# Mutating a nanobody against a Nitrosopumilus thioredoxin family protein

The target is a thioredoxin family protein, or possibly one domain of it, from an unclassified Nitrosopumilus. The site spans a short helix, the following loop, a nearby strand and part of another helix.

Target sequence: MKIQLITSEGCVGCEKIEKMLDEFRIDYELVDVAKNPRILEKFPVFMAPALIKNDEIVFTGVPKREEFLKKLGIDSNLK

Starting nanobody: QVQLVESGGSLVQPGGSLRLSCAASGRAVSTLTVGWFRQAPGKEREFVAAIGSSGGSTNYADSAKGRFTLSRDNTKNTVYLQMNSLKPDDTAVYYCAALDFYEDGGRYRVREYWGQGTQVTVSS

Computed backbone of the complex, before any changes:
């Protein structure tokens, strides 16, 4: 499972997603738009955060905990 | 400086179709990441669809998939949102937005531009 979190400078919502990824012990790559703008050629998103799973945008912004788990395909009954 | 002007919003019956236009000036639209958002009265603005600067990558919100199609016409410097099978829930002001990238003082920067919106009303 390949997870990329698109971030930008001063992104408060990005910190919230990072905390949730860490809580569920999900490995991920941070992709800073300022340092890697070509990410937006492949994944057209307008705001951080945006989460990419296996080369598909699965959400943008900060979803509620249940939606986060659902979009990532994590069974909440296992934790 | 990028300027975006939306047009094409109208009153339409459920099941109908509309094509929205986002005309850009100041930059070639082929170099921009362009998106559509909408905001219904009393609700938060929500993402609808976006098209990347590389001329083919698109991203659709779940509510738009299968009904709405983005396209770009570089000769008119315009992005279109074709909306089919319209429902009353699609009633909103639709906004065009663009991301433009530039280098300033040795730093890579991103600037957002927004249009003023076009009203779409789907009513029986």
């Amino acid at each position: 499972m390949k997870i990329q979190l698109i971030t930008s400078e001063g992104c408060v919502g990005c910190e919230k997603i990072e905390k949730m990824l860490d809580e569920f012990r999900i490995d991920y790559e941070l992709v800073d738009v300022a340092k890697n703008p070509r990410i937006l050629e492949k994944f057209p998103v307008f705001m951080a955060p945006a989460l990419i799973k296996n080369d598909e945008i699965v959400f943008t912004g900060v979803p509620k905990r249940e939606e986060f788990l659902k979009k990532l395909g994590i069974d909440s009954n296992l934790k | 400086q990028v300027q975006l002007v939306e047009s094409g919003g109208s009153l339409v019956q459920p099941g109908g179709s509309l094509r929205l236009s986002c005309a850009a000036s100041g930059r070639a639209v082929s170099t921009l990441t362009v998106g559509w958002f909408r905001q219904a009265p009393g609700k938060e603005r929500e993402f609808v669809a976006a098209i990347g600067s590389s001329g083919g990558s698109t991203n659709y919100a779940d509510s738009a998939k299968g009904r709405f199609t983005l396209s770009r016409d570089n000769t008119k410097n315009t992005v279109y949102l074709q909306m089919n099978s319209l429902k009353p829930d699609d009633t909103a002001v639709y906004y065009c937005a663009a991301l433009d990238f530039y280098e300033d003082g040795g730093r890579y920067r991103v600037r957002e531009y927004w249009g003023q919106g076009t009203q779409v009303t789907v009513s029986s």

Numbering runs sequentially along each chain, without an antibody scheme. Initially, binder T33, F37, A50, A97 and L99 gather around target F46, with T33 and A50 also meeting target P44. CDR3 lies against the short helix, and binder D62 forms a salt bridge with target K71.

All structures and binding effects here are computed estimates that experiments would have to confirm. Each step is compared with the baseline, the best design so far.

## Step 1: I51L + N59F

In CDR2, binder I51 only grazes target P44, while N59 rests against target P44 and I57. The pair of mutations is expected to help and enters the baseline.

L51 remains peripheral, but binder F59 lies against target I57, F59 and T60. Covering this largely nonpolar strand with a ring plausibly explains the gain, although the mutations are not tested separately.

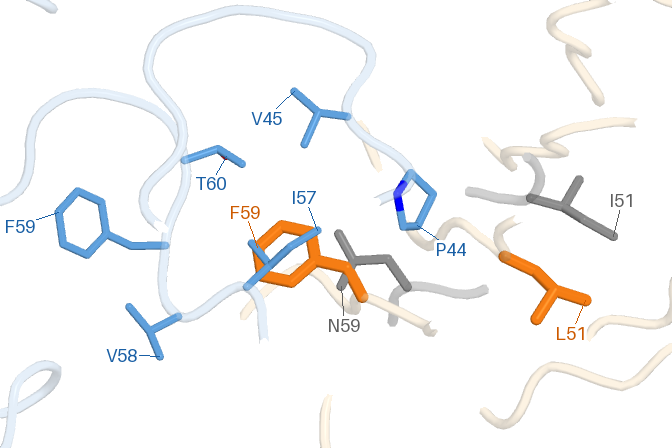
Binder N59F + I51L near target P44, I57, F59 and T60, with old side chains gray, new ones orange and target residues blue. Only one of the repeated predictions is pictured each time, with dashes for its possible hydrogen bonds; the text goes by what most predictions agree on, which may be fewer bonds.

## Step 2: F59G + Y108A

Binder F59 covers the strand, while Y108 in CDR3 contacts target P37 and R38 and hydrogen-bonds to R38 and E41. The variant is a far poorer predicted binder, so the baseline stays.

No reliable binding geometry emerges. Both mutations remove a ring, probably costing contact on opposite sides of the site.

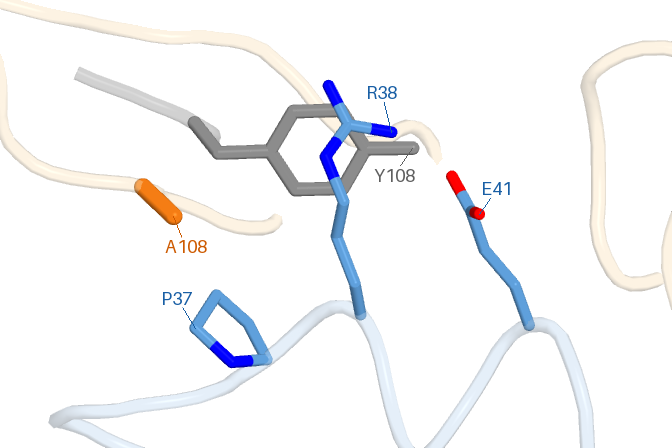
Binder Y108A beside target P37, R38 and E41.

## Step 3: F101N + Y108D

Binder F101 touches target L40 and E41, on the helix that Y108 also engages. By the model, this design is much less likely to bind, and it is dropped.

Its placement is uncertain. Small polar side chains would presumably cover target L40 and P37 poorly, and aspartate might repel E41.

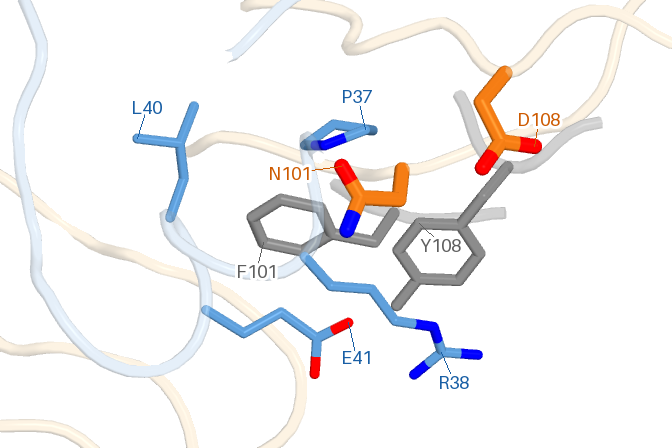
Binder F101N + Y108D overlaid on the baseline pose, near target P37, R38, L40 and E41.

## Step 4: G52Q + F59M

Binder G52 in CDR2 skims target E41, K42 and P44, and binder F59 sits on the strand. Predicted binding is far weaker, leaving the baseline unchanged.

The new contacts cannot be assigned with confidence. Glutamine may crowd a space that suits glycine, while methionine gives up a flat, rigid surface.

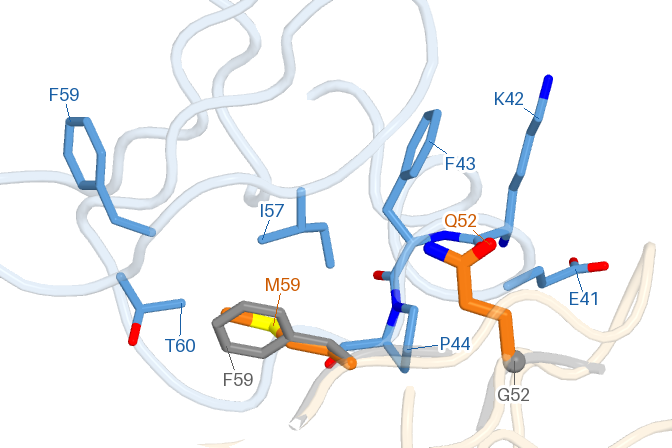
Binder G52Q + F59M overlaid on the baseline pose, near target K42, P44, I57 and T60.

## Step 5: F59W + Y108H

These mutations exchange the binder rings facing the target strand and the P37 end of the helix. Together they are expected to hurt greatly, and neither is kept.

The model finds no convincing arrangement. Aromatic character alone seems insufficient: tryptophan is bulkier than phenylalanine, and histidine is smaller and more polar than tyrosine.

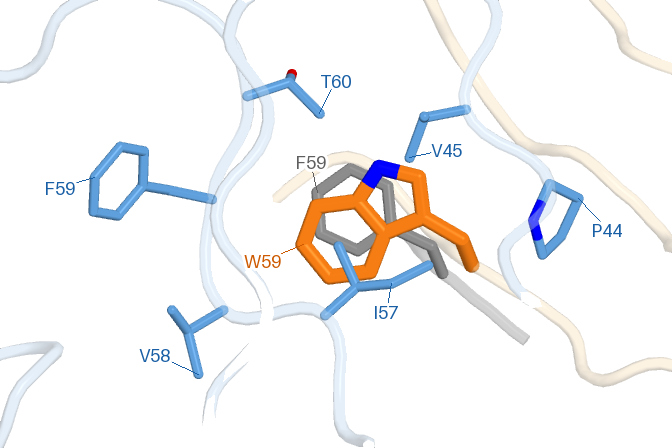
Binder F59W beside target I57, F59 and T60.

## Step 6: F101Y + Y108W

Between them, binder F101 and Y108 cover target P37, R38, L40 and E41. The result is a poorer predicted binder, and the baseline holds.

With no dependable pose, the cause is unclear. The added hydroxyl or the larger ring may fit the helix awkwardly.

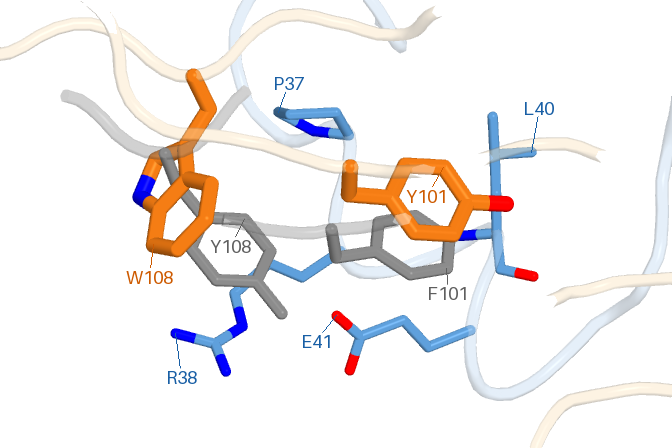
Binder F101Y + Y108W against target P37, R38, L40 and E41.

## Step 7: T33Y + L51G

Binder T33 in CDR1 meets target P44 and F46 and hydrogen-bonds to the L40 backbone; binder L51 hardly reaches P44. The variant is predicted to bind much more weakly and is set aside.

Its orientation is unresolved. Tyrosine may be too large for this central position, and glycine could loosen the base of CDR2.

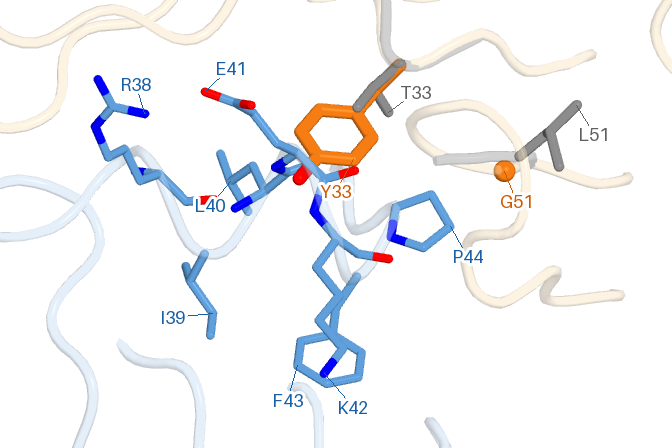
Binder T33Y + L51G overlaid on the baseline pose, near target L40, E41 and P44.

## Step 8: S57Y + Y108I

Binder S57 in CDR2 hydrogen-bonds to the target K42 backbone through both its backbone and side chain. Binder Y108 touches target P37 and bonds to R38 and E41. This design is a better predicted binder and becomes the baseline.

Y57 retains the backbone bond and spreads over target K42, F43 and D55. I108 still contacts target P37 and R38, without the hydrogen bonds. Broader packing may outweigh the lost polar contacts, for which water competes.

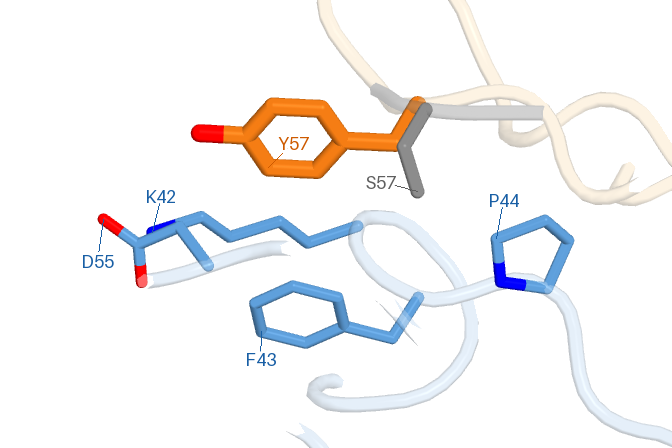
Binder S57Y beside target K42, F43 and D55.

## Step 9: S53R + Y57R

In CDR2, binder S53 shares a backbone hydrogen bond with target E41, and Y57 covers target K42, F43 and D55. The mutations are expected to hurt badly and are discarded.

R53 forms a salt bridge with target E41. R57 bonds to the backbones of target K42 and D55 but brings its positive charge close to K42. Binder T33 and L99 also lose target L40, and F101 loses target P37. Repulsion and disturbed packing probably outweigh the salt bridge.

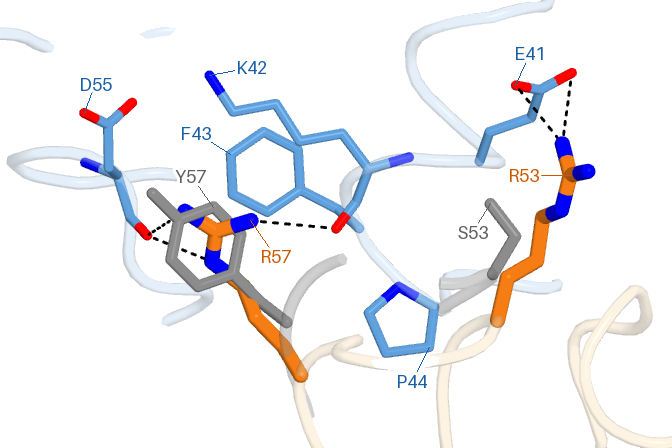
Binder S53R + Y57R near target E41, K42, F43 and D55.

## Step 10: Y57E + F101W

Binder Y57 rests on target K42, F43 and D55, while F101 now spans target P37, R38, L40 and E41. Binding becomes far less likely, by the model, so both residues stay as they were.

No trustworthy complex results. Glutamate could attract target K42 but sacrifices the ring, and tryptophan may overfill the space by the helix.

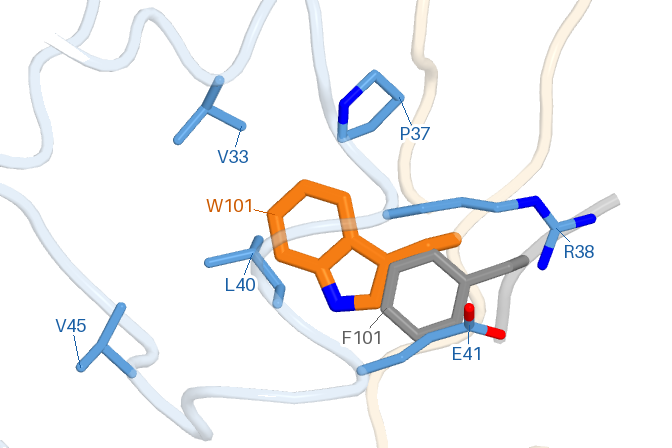
Binder F101W overlaid on the baseline pose, near target P37, R38, L40 and E41.

## Step 11: F59N + E112V

Binder F59 currently contacts target I57 and T60, and E112 in CDR3 just brushes target F46. The design is predicted to bind more weakly and is not retained.

N59 keeps target I57 and bonds to the P44 backbone but loses T60; V112 makes no consistent contact. Read alongside step 1, this suggests that strand coverage matters more than that hydrogen bond.

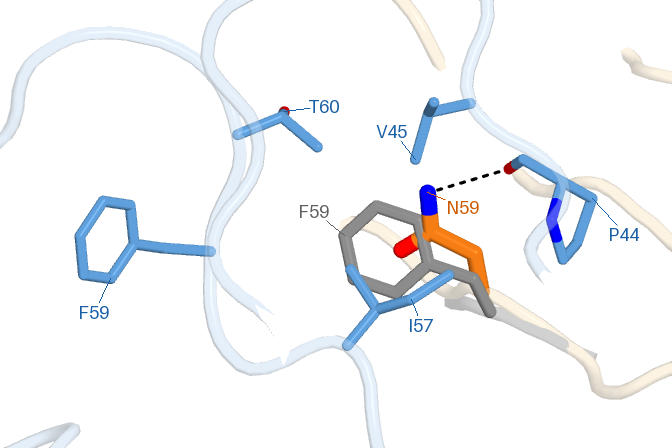
Binder F59N beside target P44, I57 and T60.

## Step 12: Y57R + F59W

Binder Y57 lies over target K42, F43 and D55, and its neighbor F59 over target I57 and T60. Replacing them gives a much poorer predicted binder, and the baseline stands.

W59 reaches target V45, I57, F59 and T60, so wider contact is no guarantee of improvement. R57 again sits near the like charge of target K42, making repulsion a plausible cause, though tryptophan may contribute.

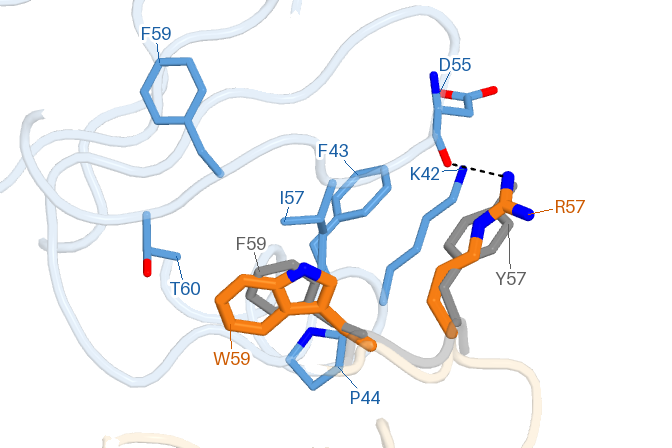
Binder Y57R + F59W near target K42, D55, I57 and T60.

## Step 13: L99N + F101Y

In CDR3, binder L99 bridges target L40 and F46, while F101 lies along the helix. The model rates this variant far less likely to bind, and it is abandoned.

It cannot be placed reliably. Both mutations add polar groups near nonpolar target surface, where shedding water is probably costly.

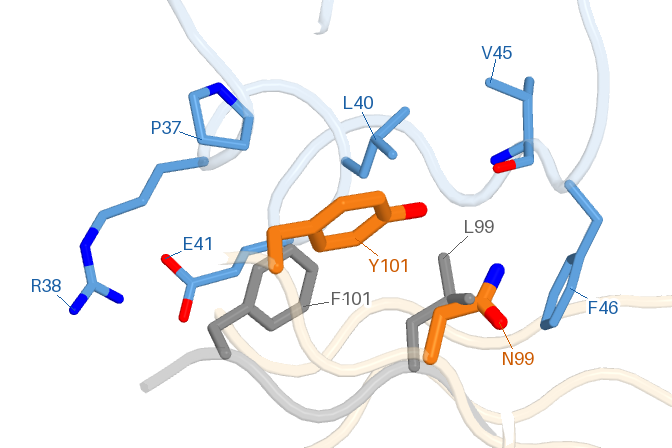
Binder L99N + F101Y overlaid on the baseline pose, near target P37, L40 and F46.

## Step 14: T33V + V110I

Binder T33 touches target P44 and F46 and bonds to the L40 backbone; V110 in CDR3 meets target P37. The variant is predicted to bind more tightly and takes over as baseline.

Binder V33 keeps P44 and F46 without the hydrogen bond, I110 stays on P37, and binder S53 gains packing against target E41. Valine is close to threonine in size but nonpolar, which may suit this patch, and isoleucine may cover the proline better. Either could be responsible.

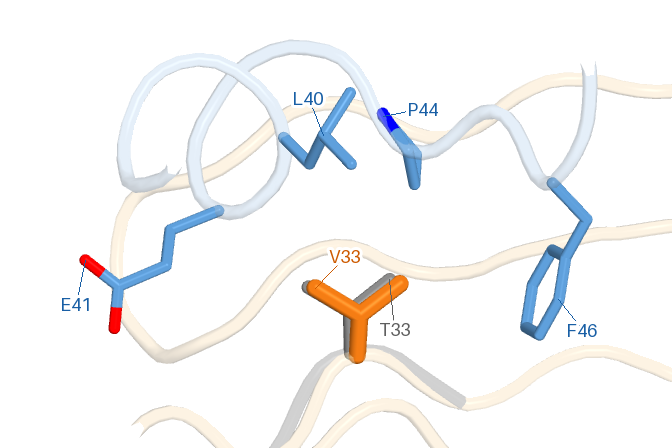
Binder T33V beside target L40, P44 and F46.

## Step 15: V33W + A98L

Binder V33 sits against target P44 and F46, and A98 in CDR3 has only marginal contact with F46. This pair is expected to hurt severely, so the baseline is unchanged.

The binding mode is uncertain. As in step 7, a large ring at position 33 may not fit, though leucine could also disturb CDR3.

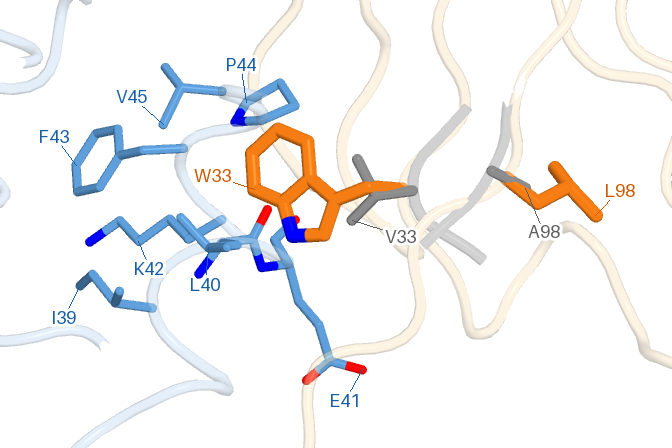
Binder V33W + A98L overlaid on the baseline pose, near target L40, F43 and P44.

## Step 16: G56R + Y57I

In CDR2, binder G56 lightly touches target E41 and K42, while Y57 engages target K42, F43 and D55. Much weaker binding is predicted, and neither mutation is adopted.

R56 finds no stable partner. I57 contacts only target P44, losing the tyrosine's packing and the backbone bond to K42, which probably contributes to the decline.

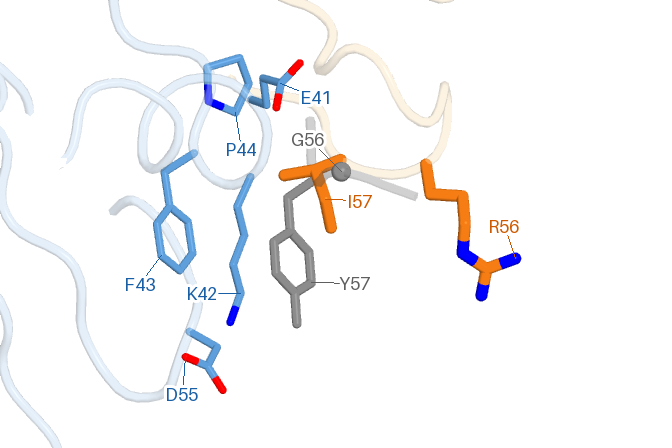
Binder G56R + Y57I near target K42, F43, P44 and D55.

## The final design and what the target wants

The best design comes from step 14 and carries T33V + I51L + S57Y + N59F + Y108I + V110I. It is a far better predicted binder than the start, with a confidently modelled interface.

Final sequence: QVQLVESGGSLVQPGGSLRLSCAASGRAVSTLVVGWFRQAPGKEREFVAALGSSGGYTFYADSAKGRFTLSRDNTKNTVYLQMNSLKPDDTAVYYCAALDFYEDGGRIRIREYWGQGTQVTVSS

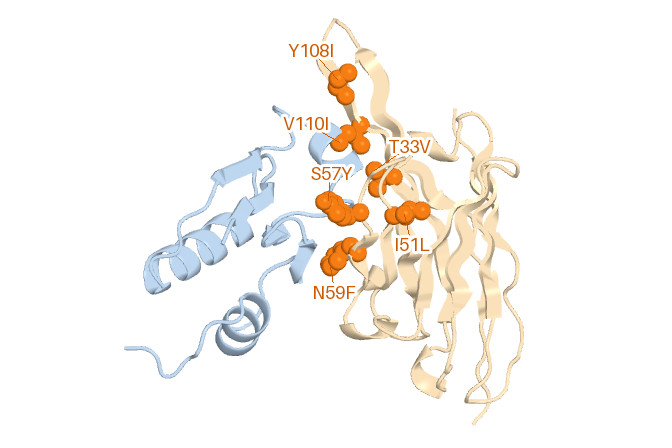
The final complex, with the target pale blue, the binder pale orange and side chains that differ from the start as orange spheres.

The predictions favor a compact nonpolar center around target P44 and F46, supplied by binder V33, F37, A50, A97 and L99. In CDR2, they favor tyrosine at 57 over target K42, F43 and D55, and phenylalanine at 59 on the strand. Along the target helix, the preferred set is phenylalanine at binder position 101 with isoleucines at 108 and 110. Backbone bonds from binder S53 and Y57 to target E41 and K42 complete the interface, along with the salt bridge from binder D62 to target K71, whose value is untested.

The predictions disfavor designs with large rings at binder position 33, arginine at 57 beside target K42, a polar residue at 99, or replacements for the phenylalanines at 59 and 101. Because the mutations come in pairs, these preferences are inferences, but together they favor well-fitted packing over added bulk or charge.